Biochemist: This site on a polymerase beta nucleotidyltransferase domain-containing protein from Gammaproteobacteria mixes greasy helix side chains with charged ones and an exposed loop backbone. How does a nanobody cover the grease while satisfying the polar groups?

The target is: MDIEEAATIVAKWAEQKKEISKVQFFGSRVKGTHTSESDLDVAIELVSNLDESGGLSIWMRSSDLWTEELNALLPCDVQAEWDDGENTDIINSGLLEARMLVYEKI

The starting nanobody is: QVQLVESGGGLVQAGGSLRLSCGASGTIDDFSVMGWYRQASGKQRELVASITIVGYTKYADSVKGRFTISRDNAKNTVYLQMNSLKPEDTAVYYCKAEDFFTEDSAAYWGQGTQVTVSS

Computed backbone of the complex, before any changes:
């Protein structure tokens, strides 16, 4: 899988989702330490002002569907993680080591 | 209104070949994913093969090396070349087209075409 092509596809997907403010790739496929069987790690930031329920409600309703759609669009499995701005060890550690900006809402 | 129309099904002897086609009408939008599913009598519908607009393919393990999916984006048409057919390939084959590049994702199904493989 060409990661730049995957980024173009995921950016096109994300720009139409009103709830998504930013998407980044991280993990082994960005570092180049992956195998053909490795997941694509995807950090998703959500807009904060869509409703009074906040980001957790959006994530719980949408993450399974978004994962199914991304899995259908790409030749590898996607592991999507909510980047909520909190100190989440997996996301913060992965993004600090290597990240690739894919999409950011203007 | 989007419509998917399958063709190319039929009766074939084991070891034979068939080519399925599925054309989309009623839209000018490109589909992000098109694919083929099949349902044998008394079983659940299963993915056979899918292809994305950029050409990424996925295959069920049972058909790898025997079936080839392709698409013609200019015609909104997806094809399934089925070689070395086996009796267990007998099923109704359904075309599916999906558009995930919208706020509300959409999926469309064809009516199905029967494939029967005799021993």
């Amino acid at each position: 899988m060409d990661i730049e092509e995957a980024a173009t596809i995921v950016a096109k997907w994300a720009e139409q989702k009103k709830e998504i403010s930013k998407v980044q790739f991280f993990g082994s496929r960005v570092k180049g330490t992956h195998t053909s069987e490795s997941d694509l790690d995807v950090a998703i930031e959500l807009v904060s002002n869509l409703d009074e329920s906040g980001g957790l409600s959006i994530w719980m309703r949408s993450s399974d569907l978004w994962t199914e759609e991304l899995n259908a669009l790409l030749p590898c499995d996607v592991q999507a993680e909510w980047d909520d701005g909190e100190n989440t060890d997996i996301i913060n550690s992965g993004l600090l080591e290597a990240r690739m900006l894919v999409y950011e809402k203007i | 209104q989007v419509q998917l129309v399958e063709s190319g099904g039929g009766l074939v002897q084991a070891g034979g070949s068939l080519r399925l086609s599925c054309g989309a009408s009623g839209t000018i939008d490109d589909f992000s994913v098109m694919g083929w599913y099949r349902q044998a009598s008394g079983k659940q519908r299963e993915l056979v093969a899918s292809i994305t607009i950029v050409g990424y393919t996925k295959y069920a393990d049972s058909v790898k090396g025997r079936f080839t999916i392709s698409r013609d984006n200019a015609k909104n048409t997806v094809y399934l070349q089925m070689n070395s057919l086996k009796p267990e390939d007998t099923a109704v084959y359904y075309c599916k087209a999906e558009d995930f590049f919208t706020e509300d994702s959409a999926a469309y199904w064809g009516q199905g075409t029967q494939v029967t493989v005799s021993s």

Structural biologist: Every structure and outcome here is computed, by scoring modelled interfaces, and none is measured. Numbering runs sequentially along each chain, without an antibody scheme.

Biochemist: The first design swaps binder Lys58 to Val and Phe101 to Trp. Lys58, in CDR2, hydrogen-bonds to the target backbone at Asn71 and Leu74 and rests on Pro75. Phe101, in CDR3, lies against target Lys12, Trp13 and Leu73.

Structural biologist: It scores far below the start, with no reliable pose. Valine cannot make those side-chain hydrogen bonds, and tryptophan may be too bulky, but either could be responsible.

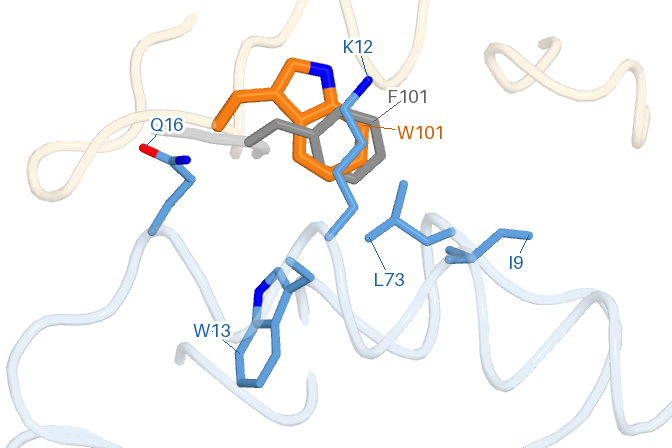
Binder Phe101 to Trp near target Lys12, Trp13 and Leu73, with the old side chain gray, the new one orange and target residues blue. Dashes in these pictures mark polar contacts in a single prediction; only those that persist from model to model count as bonds in the text.

Biochemist: What about binder Lys58 to His, with Ser105 to Phe? Ser105, in CDR3, hydrogen-bonds to target Lys17 and Glu69.

Structural biologist: That is predicted to weaken binding greatly, and the placement is again uncertain. Histidine probably lacks lysine's reach, while phenylalanine offers the charged pair no hydroxyl.

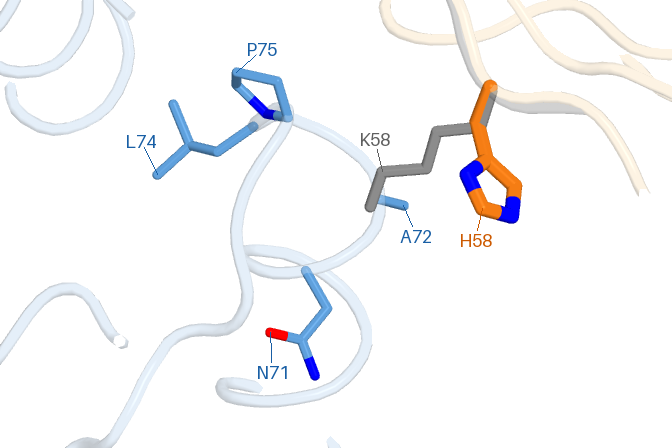
Binder Lys58 to His, laid onto the earlier pose, near target Asn71, Leu74 and Pro75.

Biochemist: Next, binder Val54 to Tyr and Phe100 to Leu. Val54, in CDR2, touches target Glu5 and Ile9. Phe100, in CDR3, covers target Glu69, Ala72 and Leu73, its backbone bonding to Lys17.

Structural biologist: This scores above the start and becomes the current lead. Tyr54 keeps only Ile9, Leu100 keeps Glu69 and Leu73, and binder Tyr56 loses target Leu74. Those losses don't explain a gain, though leucine may fit the helix more comfortably.

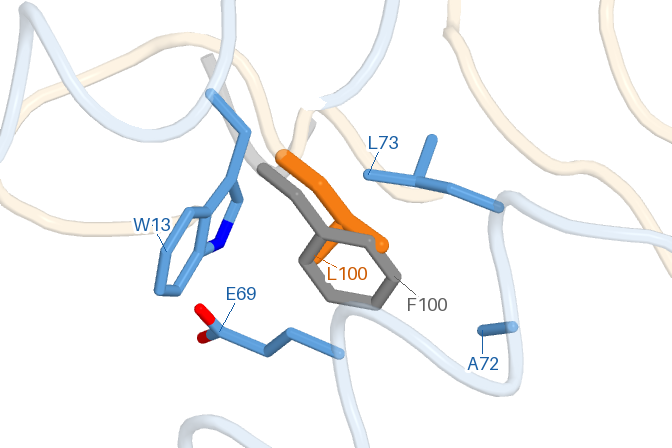
Binder Phe100 to Leu near target Glu69, Ala72 and Leu73.

Biochemist: On that lead, take binder Tyr56 to Phe and Glu103 to Tyr. Tyr56, in CDR2, meets target Pro75 and hydrogen-bonds to Glu5. Glu103, in CDR3, forms a salt bridge with target Lys18.

Structural biologist: It scores about level, so the lead stays. Phe56 retains only Pro75, while Tyr103 lies along target Lys17, Lys18 and Glu19, hydrogen-bonding to Glu19. A loss and a gain may cancel.

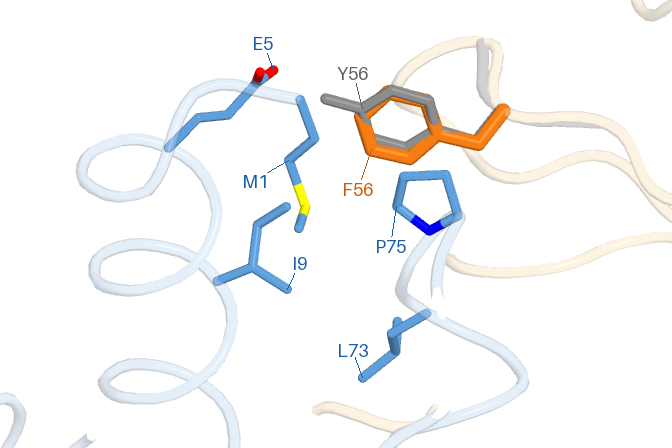
Binder Tyr56 to Phe near target Glu5 and Pro75.

Biochemist: Suppose binder Tyr54, on target Ile9, goes to Thr, and Leu100, on target Glu69 and Leu73, returns to Phe?

Structural biologist: The pair scores below the current lead. Thr54 still reaches Ile9 and Phe100 regains Ala72, so the contacts offer little explanation. Threonine may simply cover less surface.

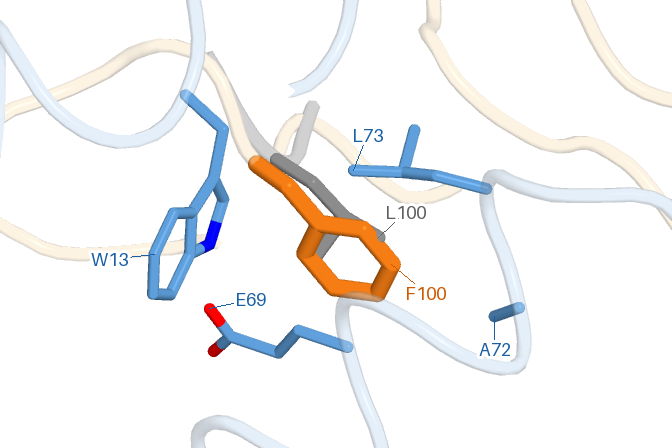
Binder Leu100 to Phe near target Glu69, Ala72 and Leu73.

Biochemist: And binder Tyr54 to Ile, at that Ile9 contact, with Ser105 to Tyr, where serine bonds to target Lys17 and Glu69?

Structural biologist: Predicted binding weakens sharply. Ile54 stays on Ile9, while Tyr105 leans on Glu69 without either hydrogen bond. A ring may be too large for that polar spot, though the swap at 54 could contribute.

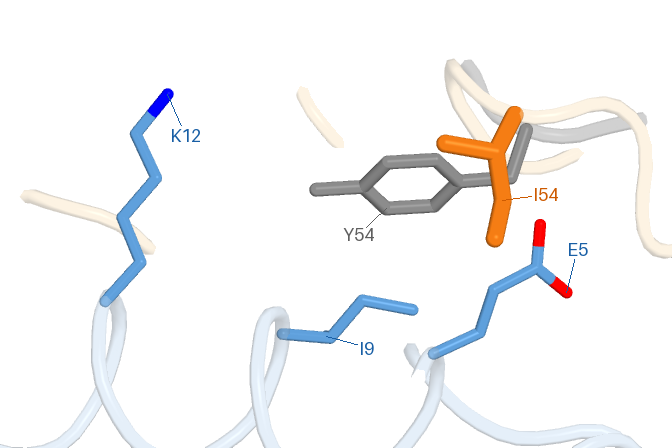
Binder Tyr54 to Ile near target Glu5, Ile9 and Lys12.

Biochemist: Now binder Ser32 to Asn, with Leu100 to Phe. Ser32, in CDR1, only grazes target Leu73, which Leu100 also touches.

Structural biologist: This falls below the current lead. Asn32 settles against Leu73 and Phe100 adds Ala72, so extra contact isn't enough. Phenylalanine may fit awkwardly, or the polar amide may suit leucine poorly.

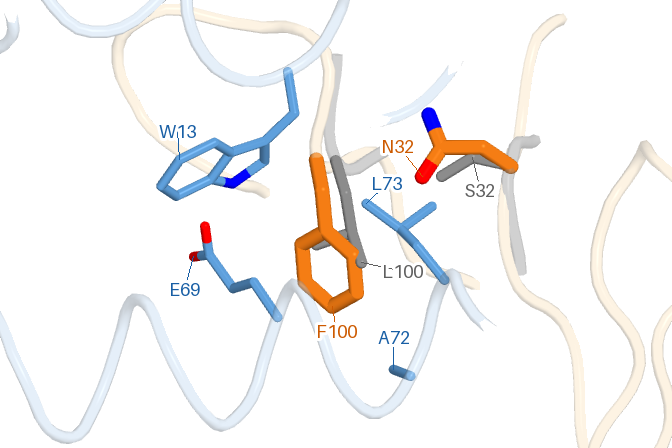
Binder Leu100 to Phe and Ser32 to Asn near target Ala72 and Leu73.

Biochemist: What happens with binder Glu98 to Met and Asp104 to Pro? Neither CDR3 residue has a lasting target contact.

Structural biologist: They are predicted to strengthen binding, and both enter the current lead. Met98 brushes target Ala72, Pro104 makes no steady contact, and binder Glu103 now rests on target Gln16. Shedding negative charge near an acidic surface may help, as may stiffening the loop with proline.

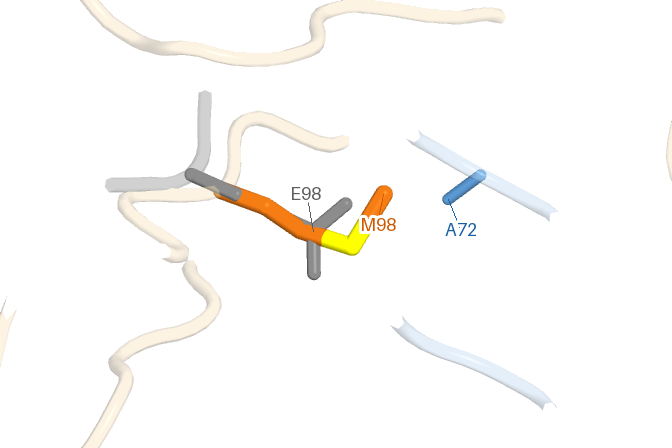
Binder Glu98 to Met near target Ala72.

Biochemist: From there, binder Tyr56 to His and Glu103 to Asp. Tyr56 touches target Met1, Glu5 and Pro75, with its Glu5 hydrogen bond. Glu103 sits on Gln16, close to the target's like-charged Glu19.

Structural biologist: That scores far below the current lead. His56 keeps Met1, Pro75 and the hydrogen bond, but Asp103 disengages. Binder Phe101 gains target Ile9 and a backbone bond to Gln16, while Ser105 loses Glu69. Aspartate plausibly keeps an unwelcome charge without the reach to pack.

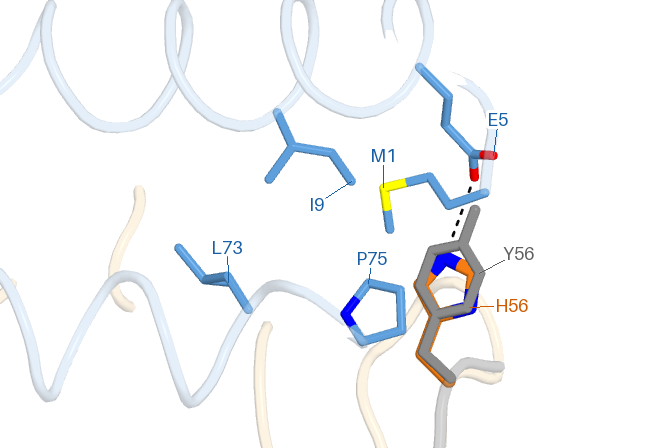
Binder Tyr56 to His near target Met1, Glu5 and Pro75.

Biochemist: Then binder Glu103 to Asp with Leu100 to Lys, where leucine lies on target Glu69 and Leu73?

Structural biologist: Binding is predicted to weaken greatly, and no dependable pose emerges. Lysine might seem a partner for Glu69, but it would also bring charge against Leu73. Asp103 may share the blame.

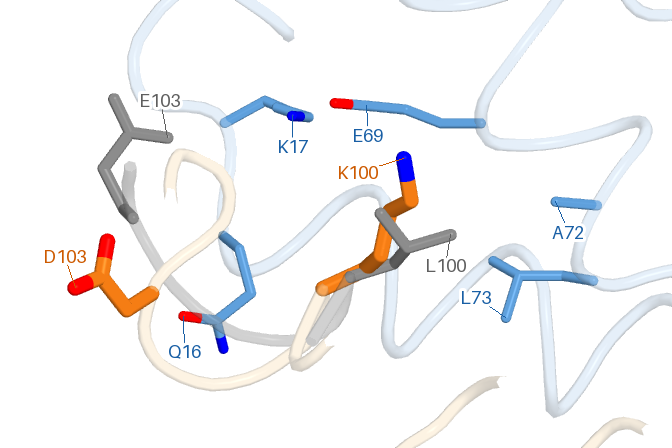
Binder Leu100 to Lys and Glu103 to Asp near target Gln16, Glu69 and Leu73.

Biochemist: How about binder Leu100 to Phe at that same patch, with Thr102 to Ser? Thr102, in CDR3, just skims target Gln16 and Lys17.

Structural biologist: It scores below the current lead. Ser102 skims the same residues, and Phe100 again adds Ala72. With so little changing at 102, the ring is the likelier cause, although it is never swapped alone.

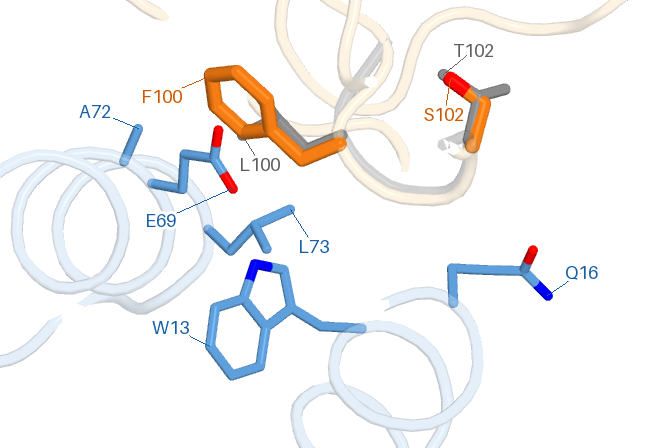
Binder Leu100 to Phe and Thr102 to Ser near target Gln16, Ala72 and Leu73.

Biochemist: Consider binder Tyr54 to Lys and Ser105 to Arg. The tyrosine lies on target Ile9, and the serine bonds to Glu69.

Structural biologist: These are predicted to weaken binding. Arg105 makes a salt bridge with Glu69, binder Phe101 gains Ile9, and Glu103 no longer sits near target Glu19. But Lys54 hardly reaches Glu5 or Ile9, and losing the ring's packing may outweigh those gains.

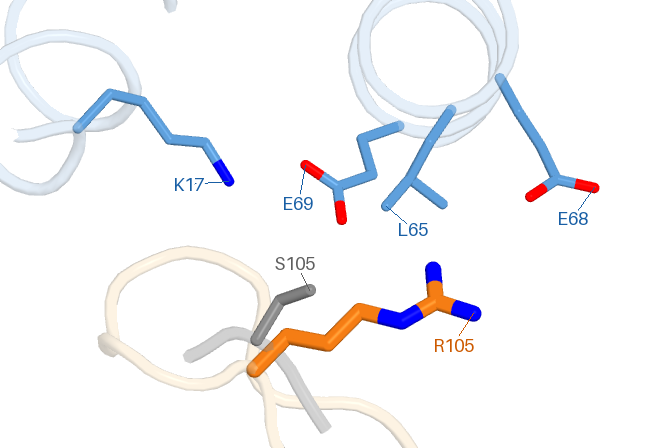
Binder Ser105 to Arg near target Lys17, Glu68 and Glu69.

Biochemist: And binder Tyr56 to Arg with Phe101 to Ser? Those rings cover target Met1, Glu5 and Pro75, and Lys12, Trp13 and Leu73, respectively.

Structural biologist: The design lands far below the current lead, without a trustworthy pose. Arginine could in principle pair with Glu5, but removing both rings probably strips away much of the nonpolar contact.

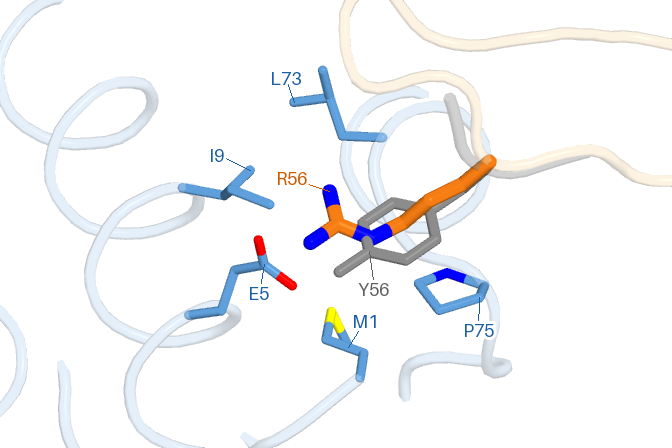
Binder Tyr56 to Arg, laid onto the earlier pose, near target Met1, Glu5 and Pro75.

Biochemist: Next come binder Ile53 to Ser and Glu103 to Thr. Ile53, in CDR2, has no regular target contact, and Glu103 lies on target Gln16 near Glu19.

Structural biologist: This scores above the current lead and replaces it. Thr103 hydrogen-bonds to Gln16's side chain and backbone, probably relieving charge repulsion too. Ser53 stays out of contact, but binder Tyr54 now packs against target Leu73 and bonds to its backbone. Phe101 gains Ile9, while Tyr56 packs less on Glu5. Ser53 may let CDR2 resettle, so the credit can't be divided.

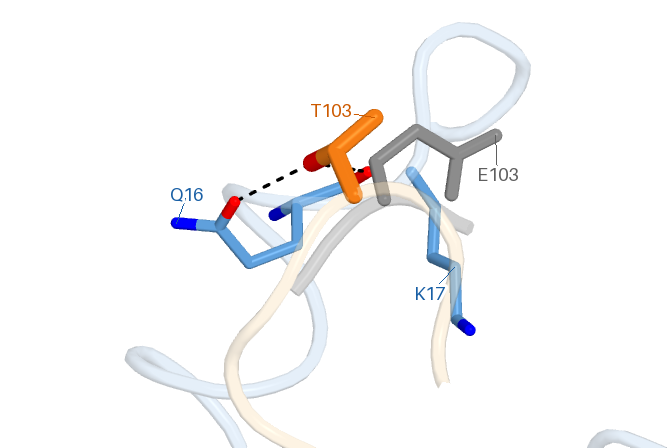
Binder Glu103 to Thr near target Gln16 and Lys17.

Biochemist: What of binder Leu100 to Ile, on target Glu69 and Leu73, and Thr103 to Ile, at those Gln16 hydrogen bonds?

Structural biologist: Predicted binding weakens. Ile100 keeps both neighbours, but Ile103 only packs on Gln16, and binder Phe101 loses target Ile9. Binder Lys58 gains target Cys76, and binder Lys96 forms a salt bridge with target Glu68, apparently without making up for the missing hydroxyl.

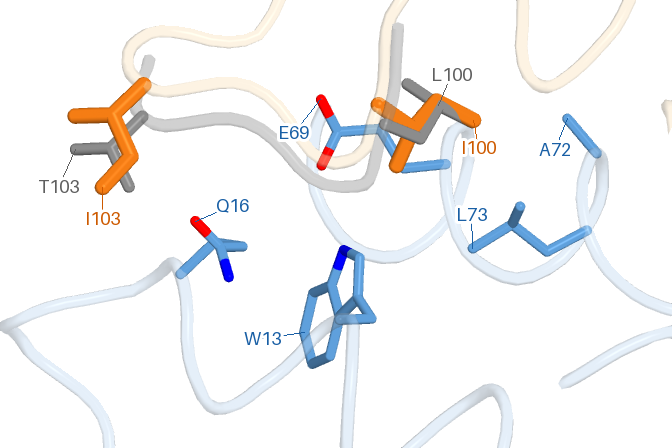
Binder Leu100 to Ile and Thr103 to Ile near target Gln16, Glu69 and Leu73.

Biochemist: At those same contacts, what about binder Leu100 to Phe and Thr103 to Asp?

Structural biologist: That scores far below the current lead. Phe100 holds Glu69 and Leu73, but Asp103 lets go of the target. Binder Tyr54 leaves Leu73 for Glu5 and Lys12, and Phe101 loses Trp13 while gaining a backbone bond to Gln16. Aspartate cannot donate hydrogen bonds as threonine does, which may unsettle the interface.

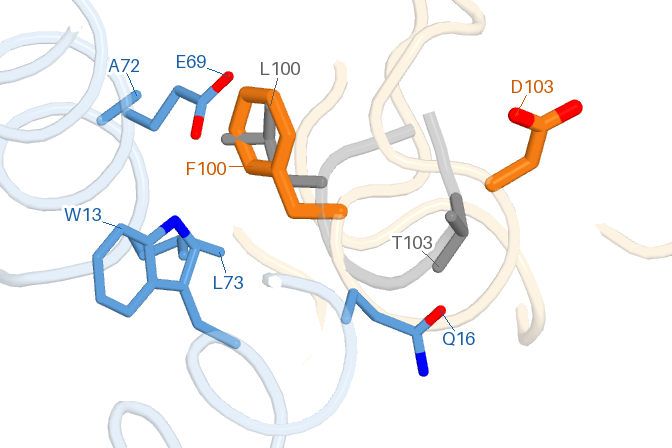
Binder Leu100 to Phe and Thr103 to Asp near target Trp13, Gln16 and Leu73.

Biochemist: And binder Tyr54 to Asp with Thr103 to Asp? Tyr54 spans target Ile9 and Leu73, bonding to the latter's backbone, while Thr103 holds Gln16.

Structural biologist: They are predicted to weaken binding severely. Asp54 scarcely meets Ile9, and Asp103 has no stable partner. Binder Val33 gains Leu73, but Ser105 loses Glu69. Short acids probably pack poorly and face repulsion from nearby target glutamates.

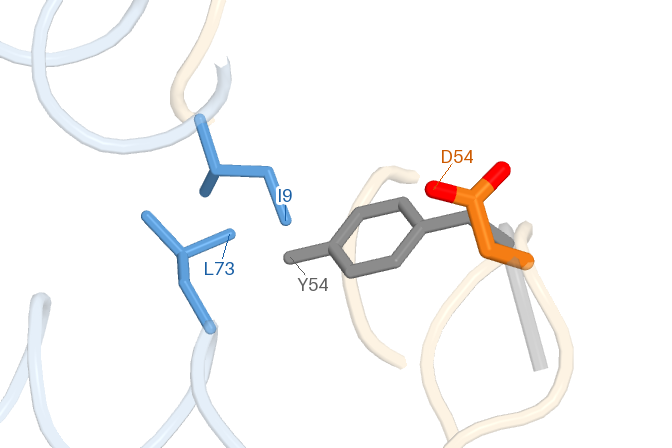
Binder Tyr54 to Asp near target Ile9 and Leu73.

Biochemist: So which design comes out best?

Structural biologist: The one carrying Ser53, Tyr54, Met98, Leu100, Thr103 and Pro104. It scores far above the start, with a confidently predicted interface.

Its sequence is: QVQLVESGGGLVQAGGSLRLSCGASGTIDDFSVMGWYRQASGKQRELVASITSYGYTKYADSVKGRFTISRDNAKNTVYLQMNSLKPEDTAVYYCKAMDLFTTPSAAYWGQGTQVTVSS

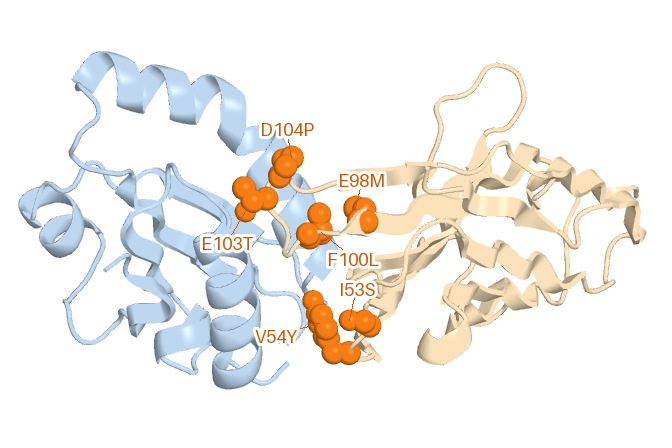
The final complex, with the target pale blue, the binder pale orange and side chains that differ from the start as orange spheres.

Biochemist: What does this target want from a binder?

Structural biologist: Since the swaps come in pairs, each preference is an inference. The predictions favor nonpolar cover around target Ile9, Trp13, Ala72 and Leu73, from binder Tyr54, Leu100 and Phe101, supported by Val33, Thr52 and Met98. Around that, they favor well-placed hydrogen-bond donors: Lys58 for the target backbone at Asn71 and Leu74, and small hydroxyls at 103 and 105 for Gln16 and Glu69. Position 56 suits an aromatic ring against Pro75, though its bond to Glu5 may be dispensable. Ser53 and Pro104 may help through loop shape.

The predictions disfavor aspartate at 103, charged residues at 54 or 100, phenylalanine at 100, rings at 105, and replacing Lys58 or Phe101.